A nanobody against ribosomal protein uL29

The target was the bacterial large ribosomal subunit protein uL29: MKKNIKEELKNMAQQDLLNRANEIRKELFLVRMKKVSNPEKNTALEKGLRKKLACALTFLRQRELHGEP

The starting nanobody, numbered sequentially along its chain: QVQLQESGGGLVQAGGSLKLSCTASGLTLRNYGLGWFRQIARKKREFVASILDSGSFTNYLDSVKGRFIISRDDAKNTLYLQMNSLKPEDTAVYYCAAFGIMYSLGDRLDDFYWGQGTQVTVSS

In silico complex, binder last:
């Protein structure tokens, strides 16, 4: 249960979730930059990061609107 | 309809400075990660510098680190590159770029925009 990425993000404290979302965004940004110079790179990492970030942002928005994870 | 336009390029002596600007129309830059790339004739575009937000996450090509400073002014919809201690090896066409980065759930990640480029020539 706790090893599932979605459950891990859901159970994070607010500040930890904000930090994790920013970390994922930084990784996604760097991966997308590298594709500019090396378009042959595998995009599986990018797709995984996009899904993680979307999940984190969903939980952050839910907490913002409802005050609870 | 979307356009990124670079300016500030030109001819400069080695050791000199230039400041590049990139202004967007049809696009609000605050929702994007931004970067500068450069291209020497017939070579691949080379990453120079990137900035994800208002100065808290920047990255530089090792050879320009300490000499170039990327910044953004989202109120003016403009990206900058301050280029100091210029060397002949910095001679290139410089391009600005805007990248979708999902600041909010509605953001389009497929958005990737380029400017038309500005020539920087550093004479020895």
């Amino acid at each position: 249960m706790k090893k599932n990425i979605k459950e891990e993000l859901k159970n994070m404290a607010q500040q930890d979730l904000l930090n994790r979302a920013n970390e994922i965004r930084k990784e996604l940004f760097l991966v997308r930059m590298k594709k500019v110079s090396n378009p042959e790179k595998n995009t599986a990492l990018e797709k995984g990061l996009r899904k993680k970030l979307a999940c984190a942002l969903t939980f952050l928005r839910q907490r913002e609107l409802h005050g609870e994870p | 309809q979307v356009q990124l336009q670079e300016s500030g390029g030109g001819l400069v002596q080695a050791g000199g400075s230039l400041k590049l600007s990139c202004t967007a129309s049809g696009l609000t830059l605050r929702n994007y990660g931004l970067g500068w790339f450069r291209q020497i004739a017939r070579k691949k575009r080379e990453f120079v510098a990137s900035i994800l937000d208002s100065g808290s996450f920047t990255n530089y090509l090792d050879s320009v680190k300490g000499r170039f400073i990327i910044s953004r002014d989202d109120a003016k919809n403009t990206l900058y590159l301050q280029m100091n201690s210029l060397k002949p090896e910095d001679t290139a066409v410089y391009y600005c770029a805007a990248f979708g980065i999902m600041y909010s759930l509605g953001d389009r990640l497929d958005d990737f925009y380029w400017g038309q480029g500005t020539q920087v020539t550093v004479s020895s």

All structures and binding outcomes described here were predicted by computation rather than measured.

Variant 1. We begin with tryptophan in place of Phe57 in CDR2 and aspartate in place of Leu105 in CDR3. The pair was predicted to bind about as well as the template, our running best, which here was the starting nanobody. Tryptophan covered the target's Lys26, Phe29 and Leu30, as phenylalanine had. Aspartate gave up leucine's packing on target Ala54, Leu57 and Thr58, with no evident net cost.

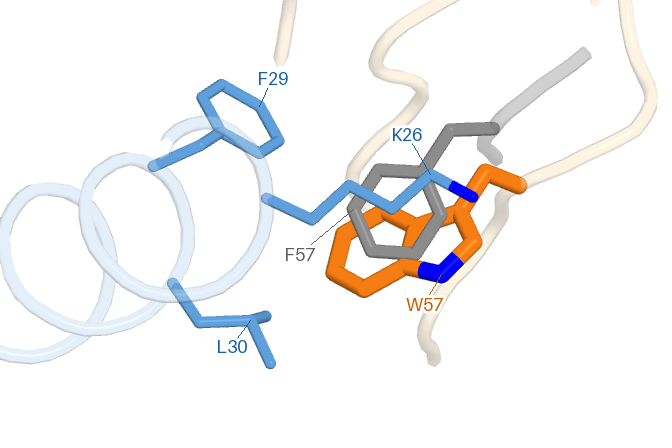
Tryptophan in place of Phe57 beside Lys26, Phe29 and Leu30, with the old side chain gray, the new one orange and target residues blue. These views use one predicted model apiece and draw its polar contacts as dashes; some don't hold up in repeat predictions, and the text doesn't count them.

Variant 2. Arginine in place of Ser104 in CDR3 left predicted binding essentially unchanged. Both side chains merely grazed the target's Leu57, so the added length and charge found no evident partner.

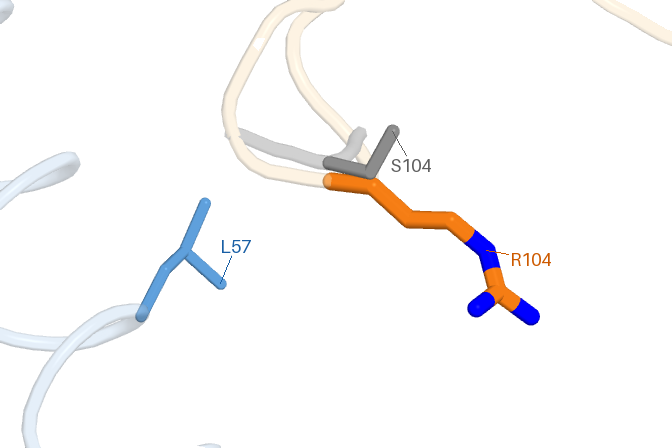
Arginine in place of Ser104, near target Leu57.

Variant 3. With methionine in place of Ile101 in CDR3, the nanobody matched the template in silico. Methionine kept isoleucine's packing on target Arg25, added a backbone hydrogen bond to it and reached target Phe29. The binder's Leu105 meanwhile lost target Thr58, which may have offset those gains.

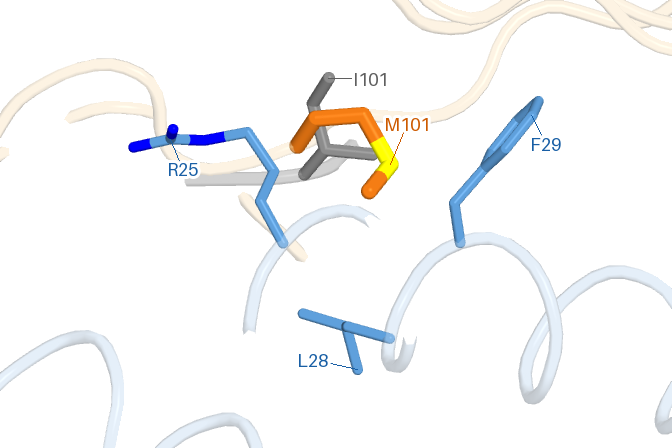
Methionine in place of Ile101, with target Arg25, Leu28 and Phe29.

Variant 4. Threonine in place of Asp110 in CDR3 made no clear difference to predicted binding. A salt bridge with target Arg50 gave way to a backbone hydrogen bond with target Arg32, on which the binder's Phe112 now also packed. The charge pair appeared replaceable.

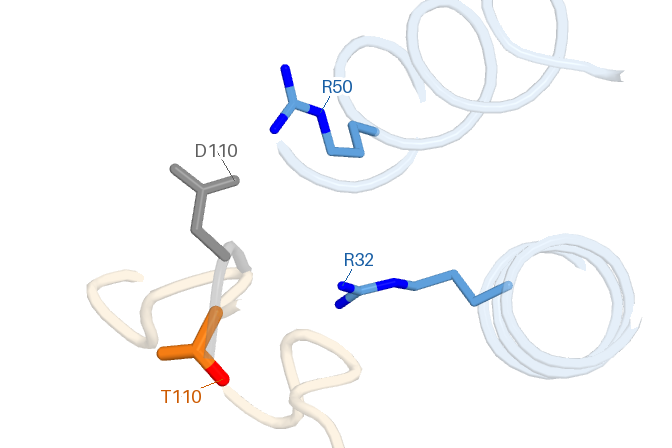
Threonine in place of Asp110, with target Arg32 and Arg50.

Variant 5. Valine in place of Ile51 in CDR2 performed on a par with the template in silico. Either residue only brushed target Phe29, so trimming a carbon changed little at the interface.

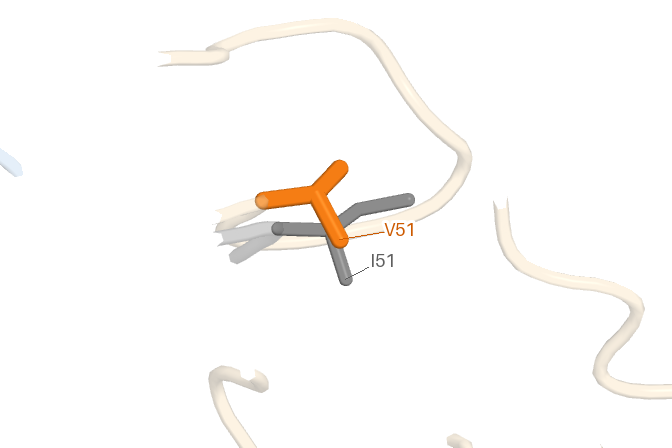
Valine in place of Ile51, with no target residue close enough to be drawn.

Variant 6. Proline in place of Leu52 in CDR2 was predicted to weaken binding. Leucine had rested against target Lys26 and Phe29, whereas the variant could not be placed reliably on the target. Proline restricts the backbone and lacks an amide hydrogen, so it may have distorted the loop.

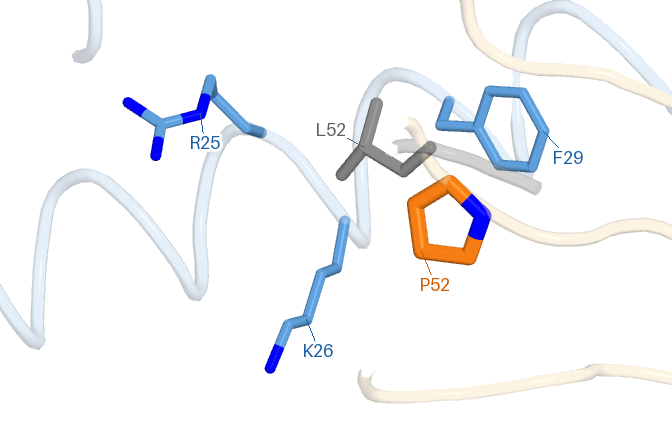
Proline in place of Leu52, with target Arg25, Lys26 and Phe29.

Variant 7. Next came glycine in place of Leu34 in CDR1, with threonine in place of Asn59 in CDR2. Predicted binding stayed about level. Binder position 34 remained at the fringe of target Phe29. Threonine, which carries a methyl group, settled against target Leu30 where asparagine had only skimmed it, while the binder's Leu105 lost target Thr58.

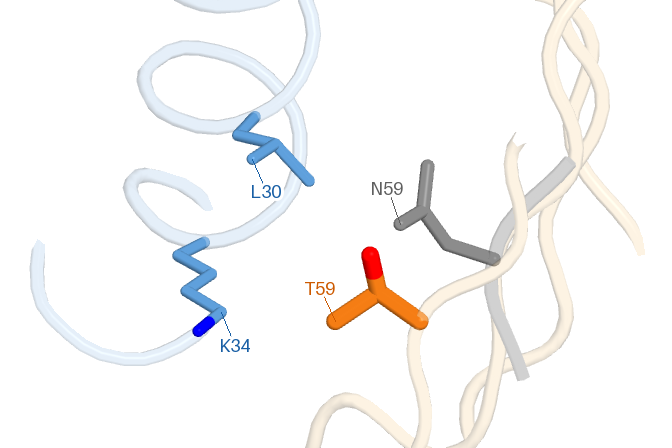
Threonine in place of Asn59, with target Leu30 and Lys34.

Variant 8. Serine in place of Leu109 in CDR3 was predicted to bind much like the template. Leucine had packed on target Leu28 and Arg50 and made a backbone hydrogen bond to target Arg32. Serine just brushed those arginines, and the binder's Met102 lost target Leu57. The contacts do not explain why this cost so little.

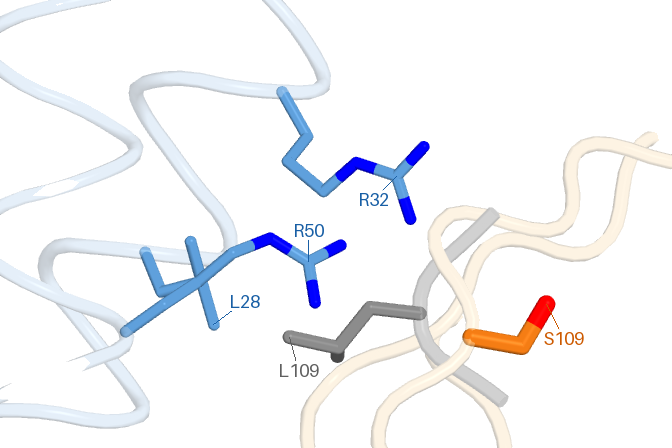
Serine in place of Leu109, with target Leu28, Arg32 and Arg50.

Variant 9. Tryptophan in place of Phe57, now alone, neither outperformed nor underperformed the template in silico. The larger ring kept target Lys26 and Phe29 but not Leu30, and the binder's Leu105 lost target Thr58. Either aromatic seemed adequate here.

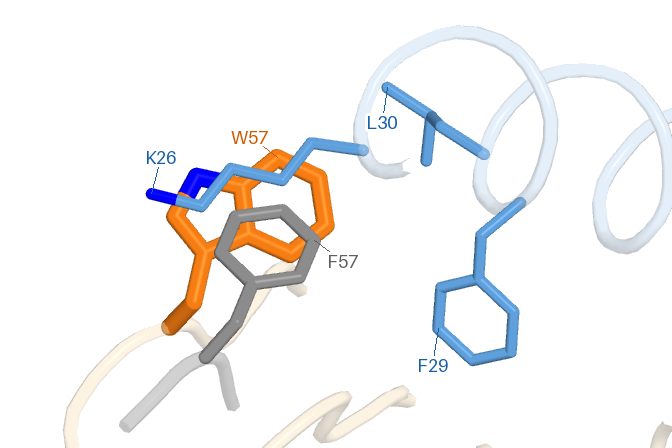
Tryptophan in place of Phe57, with target Lys26, Phe29 and Leu30.

Variant 10. For isoleucine in place of Leu109, the binding prediction hardly moved. This similarly hydrophobic isomer preserved the packing on target Leu28 and Arg50 and the backbone hydrogen bond to target Arg32. With nothing yet adopted, the starting nanobody remained the template.

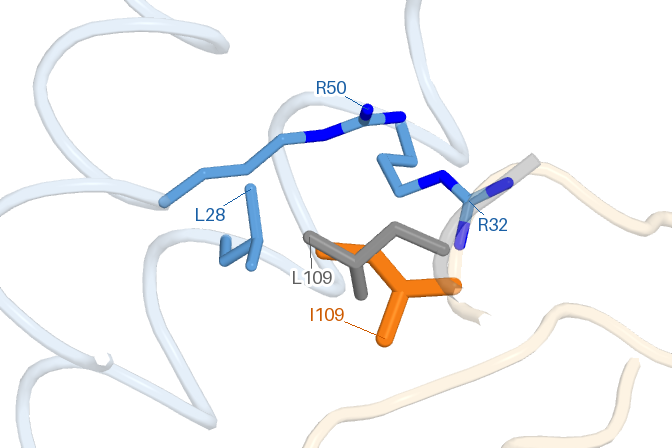
Isoleucine in place of Leu109, with target Leu28, Arg32 and Arg50.

Variant 11. Proline in place of Leu105 was predicted to strengthen binding, and this variant became the template. Proline held on to target Leu57 and Thr58 but released Ala54, while the binder's Leu109 gained packing on target Arg32. Recall that aspartate had shed this position's contacts in variant 1 without net loss. The benefit may therefore have come from steadying CDR3 more than from direct packing.

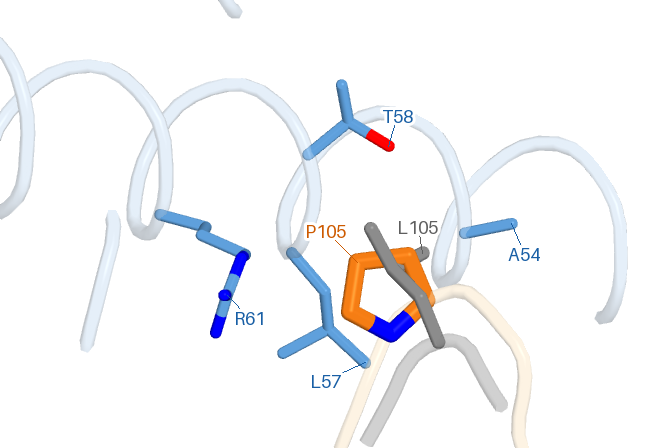
Proline in place of Leu105, with target Ala54, Leu57, Thr58 and Arg61.

Variant 12. Alanine in place of Phe99 in CDR3 outperformed the template in silico and was carried forward. Phenylalanine had leaned on target Val36, whereas alanine only grazed target Arg32 and Met33. Its neighbours gained, however: framework Phe47 now packed on target Lys34, and the binder's Phe112 on target Met33. Removing the ring plausibly let them sit closer to the target helix.

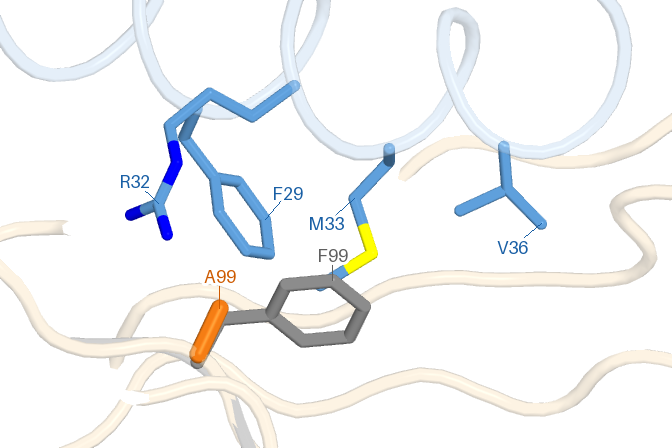
Alanine in place of Phe99, with target Phe29, Arg32, Met33 and Val36.

Variant 13. Asparagine in place of Leu52 came together with glycine in place of Ser56, both in CDR2. The pair was predicted to bind better, and both entered the template. Asparagine kept target Phe29 but let go of Lys26, while binder position 56 had no stable contact before or after. In CDR3, Asp110 gained a backbone hydrogen bond to target Arg32 as Leu109 lost its own, and Tyr103 left target Arg25. Both new residues suit tight turns and may have relaxed CDR2, but neither can be credited separately.

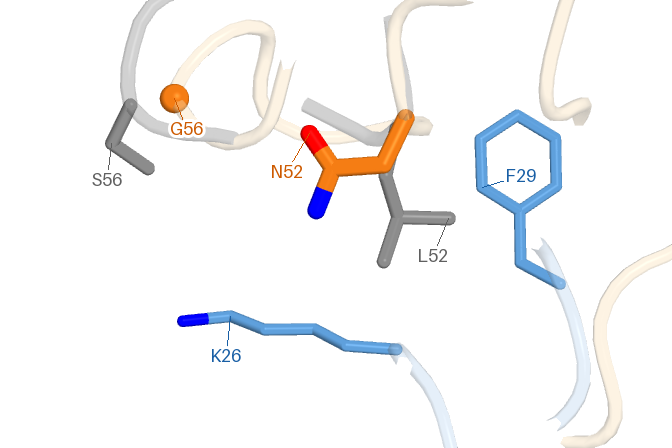
Asparagine in place of Leu52 and glycine in place of Ser56, with target Lys26 and Phe29.

Variant 14. With asparagine in place of Phe57 and leucine in place of Gly100 in CDR3, the nanobody underperformed in silico by a wide margin. The ring's packing on target Lys26, Phe29 and Leu30 shrank to a glancing touch on Lys26. Leucine retained glycine's backbone hydrogen bond to target Arg32. The binder's Ile101 gained target Phe29, but its Met102 and Leu109 lost target Leu57 and Leu28, respectively. Lost aromatic cover, a crowded CDR3 or both could have been responsible.

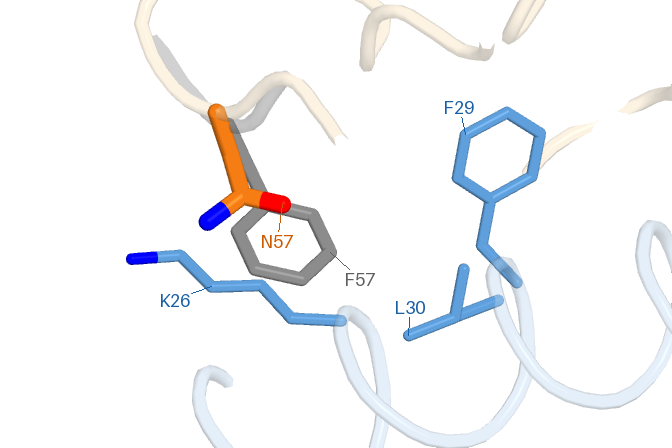
Asparagine in place of Phe57, with target Lys26, Phe29 and Leu30.

Variant 15. Tyrosine in place of Ala99 was predicted to bind far worse. Where alanine had brushed target Arg32 and Met33, tyrosine packed on target Phe29, and framework Phe47 lost target Lys34. Together with variant 12, this suggested that a ring here obstructs the surrounding fit, even while making contact itself.

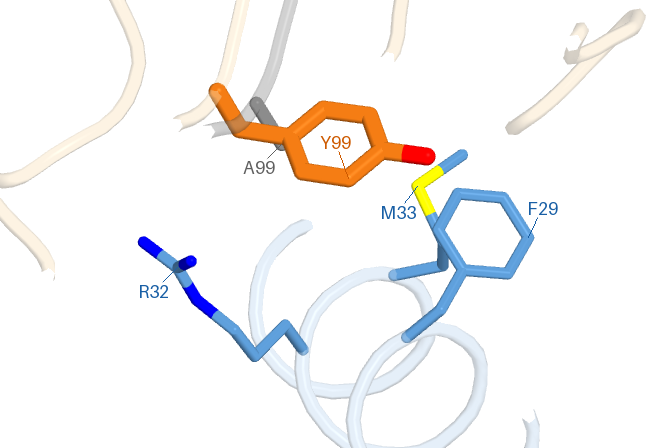
Tyrosine in place of Ala99, with target Phe29, Arg32 and Met33.

Variant 16. Isoleucine in place of Leu34 was predicted to weaken binding sharply. Both residues only skimmed target Phe29 and Met33, so direct contacts do not explain it. In CDR3, Asp110 regained its salt bridge with target Arg50, but Ile101 lost target Arg25, and Met102 lost target Ala54 and Leu57. Since glycine was tolerated in variant 7, albeit in an earlier template, branching close to the backbone may have disturbed the support beneath the loops.

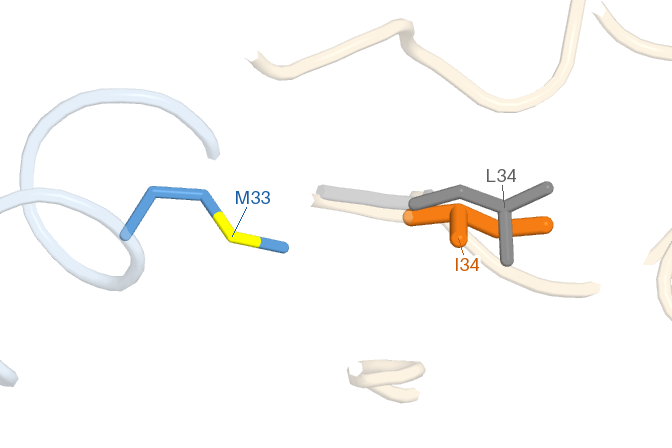
Isoleucine in place of Leu34, near target Met33.

Variant 17. Arginine in place of Ser50 in CDR2 underperformed the template heavily in silico. Serine had fitted against target Phe29 and Met33, and with arginine no dependable binding arrangement emerged. A long, charged side chain probably could not be accommodated against that hydrophobic patch.

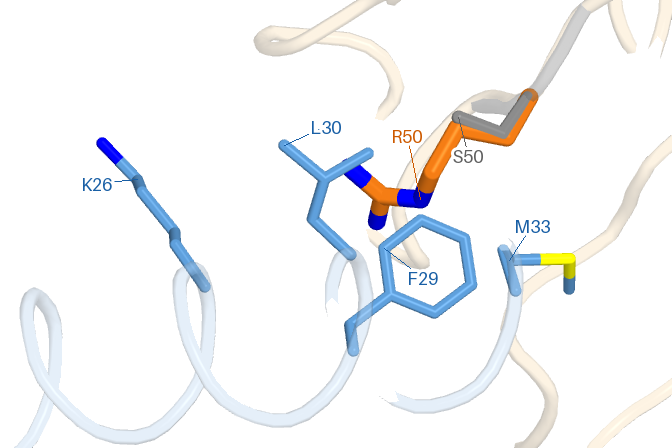
Arginine in place of Ser50, laid onto the template's pose, with target Lys26, Phe29, Leu30 and Met33.

Variant 18. Serine in place of Arg30 in CDR1, with aspartate in place of Gly106 in CDR3, left predicted binding about the same, and neither was kept. Binder position 30 had no lasting contact either way. Unlike glycine, aspartate engaged the target, forming a salt bridge with its Arg61, on which the binder's Pro105 also packed. Such an edge charge pair may barely repay the cost of shedding water.

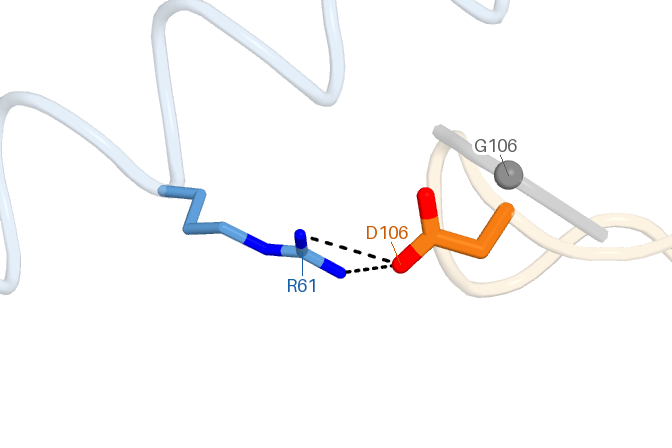
Aspartate in place of Gly106, with target Arg61.

The best design overall was variant 13, carrying Asn52, Gly56, Ala99 and Pro105. It was predicted to bind far better than the starting nanobody, with moderate confidence in the modelled interface.

Its sequence was: QVQLQESGGGLVQAGGSLKLSCTASGLTLRNYGLGWFRQIARKKREFVASINDSGGFTNYLDSVKGRFIISRDDAKNTLYLQMNSLKPEDTAVYYCAAAGIMYSPGDRLDDFYWGQGTQVTVSS

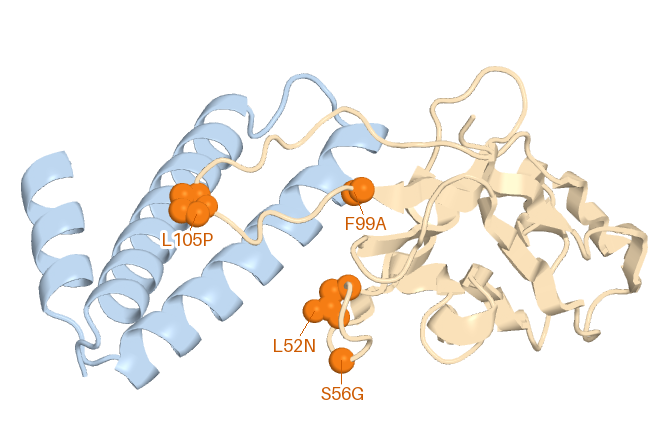
The final complex, with the target pale blue, the binder pale orange and side chains that differ from the start shown as orange spheres.

So what did this target want? The predictions favored a close, largely nonpolar fit along its helices. The binder's Ser50, Asn52 and Phe57 gathered around target Phe29, while its Phe37, Phe47, Phe112 and Trp114 covered the patch around target Met33 and Val36. The binder's Arg45 and Phe47 made backbone hydrogen bonds to target Ser37, as its Gly100 and Asp110 did to target Arg32. Further along, the binder's Ile101, Met102, Pro105 and Leu109 spanned target Arg25, Leu28 and the stretch from Arg50 to Thr58. Many of these contacts, including those of the framework, were never tested by substitution.

On the binder, the predictions favored small side chains at 50 and 99, an aromatic at 57, proline at 105, and asparagine at 52 paired with glycine at 56. Positions 101, 104, 109 and 110 tolerated the changes tried, and salt bridges brought no clear advantage. The predictions argued against arginine at 50, proline at 52, isoleucine at 34, a ring at 99, and asparagine at 57 combined with leucine at 100.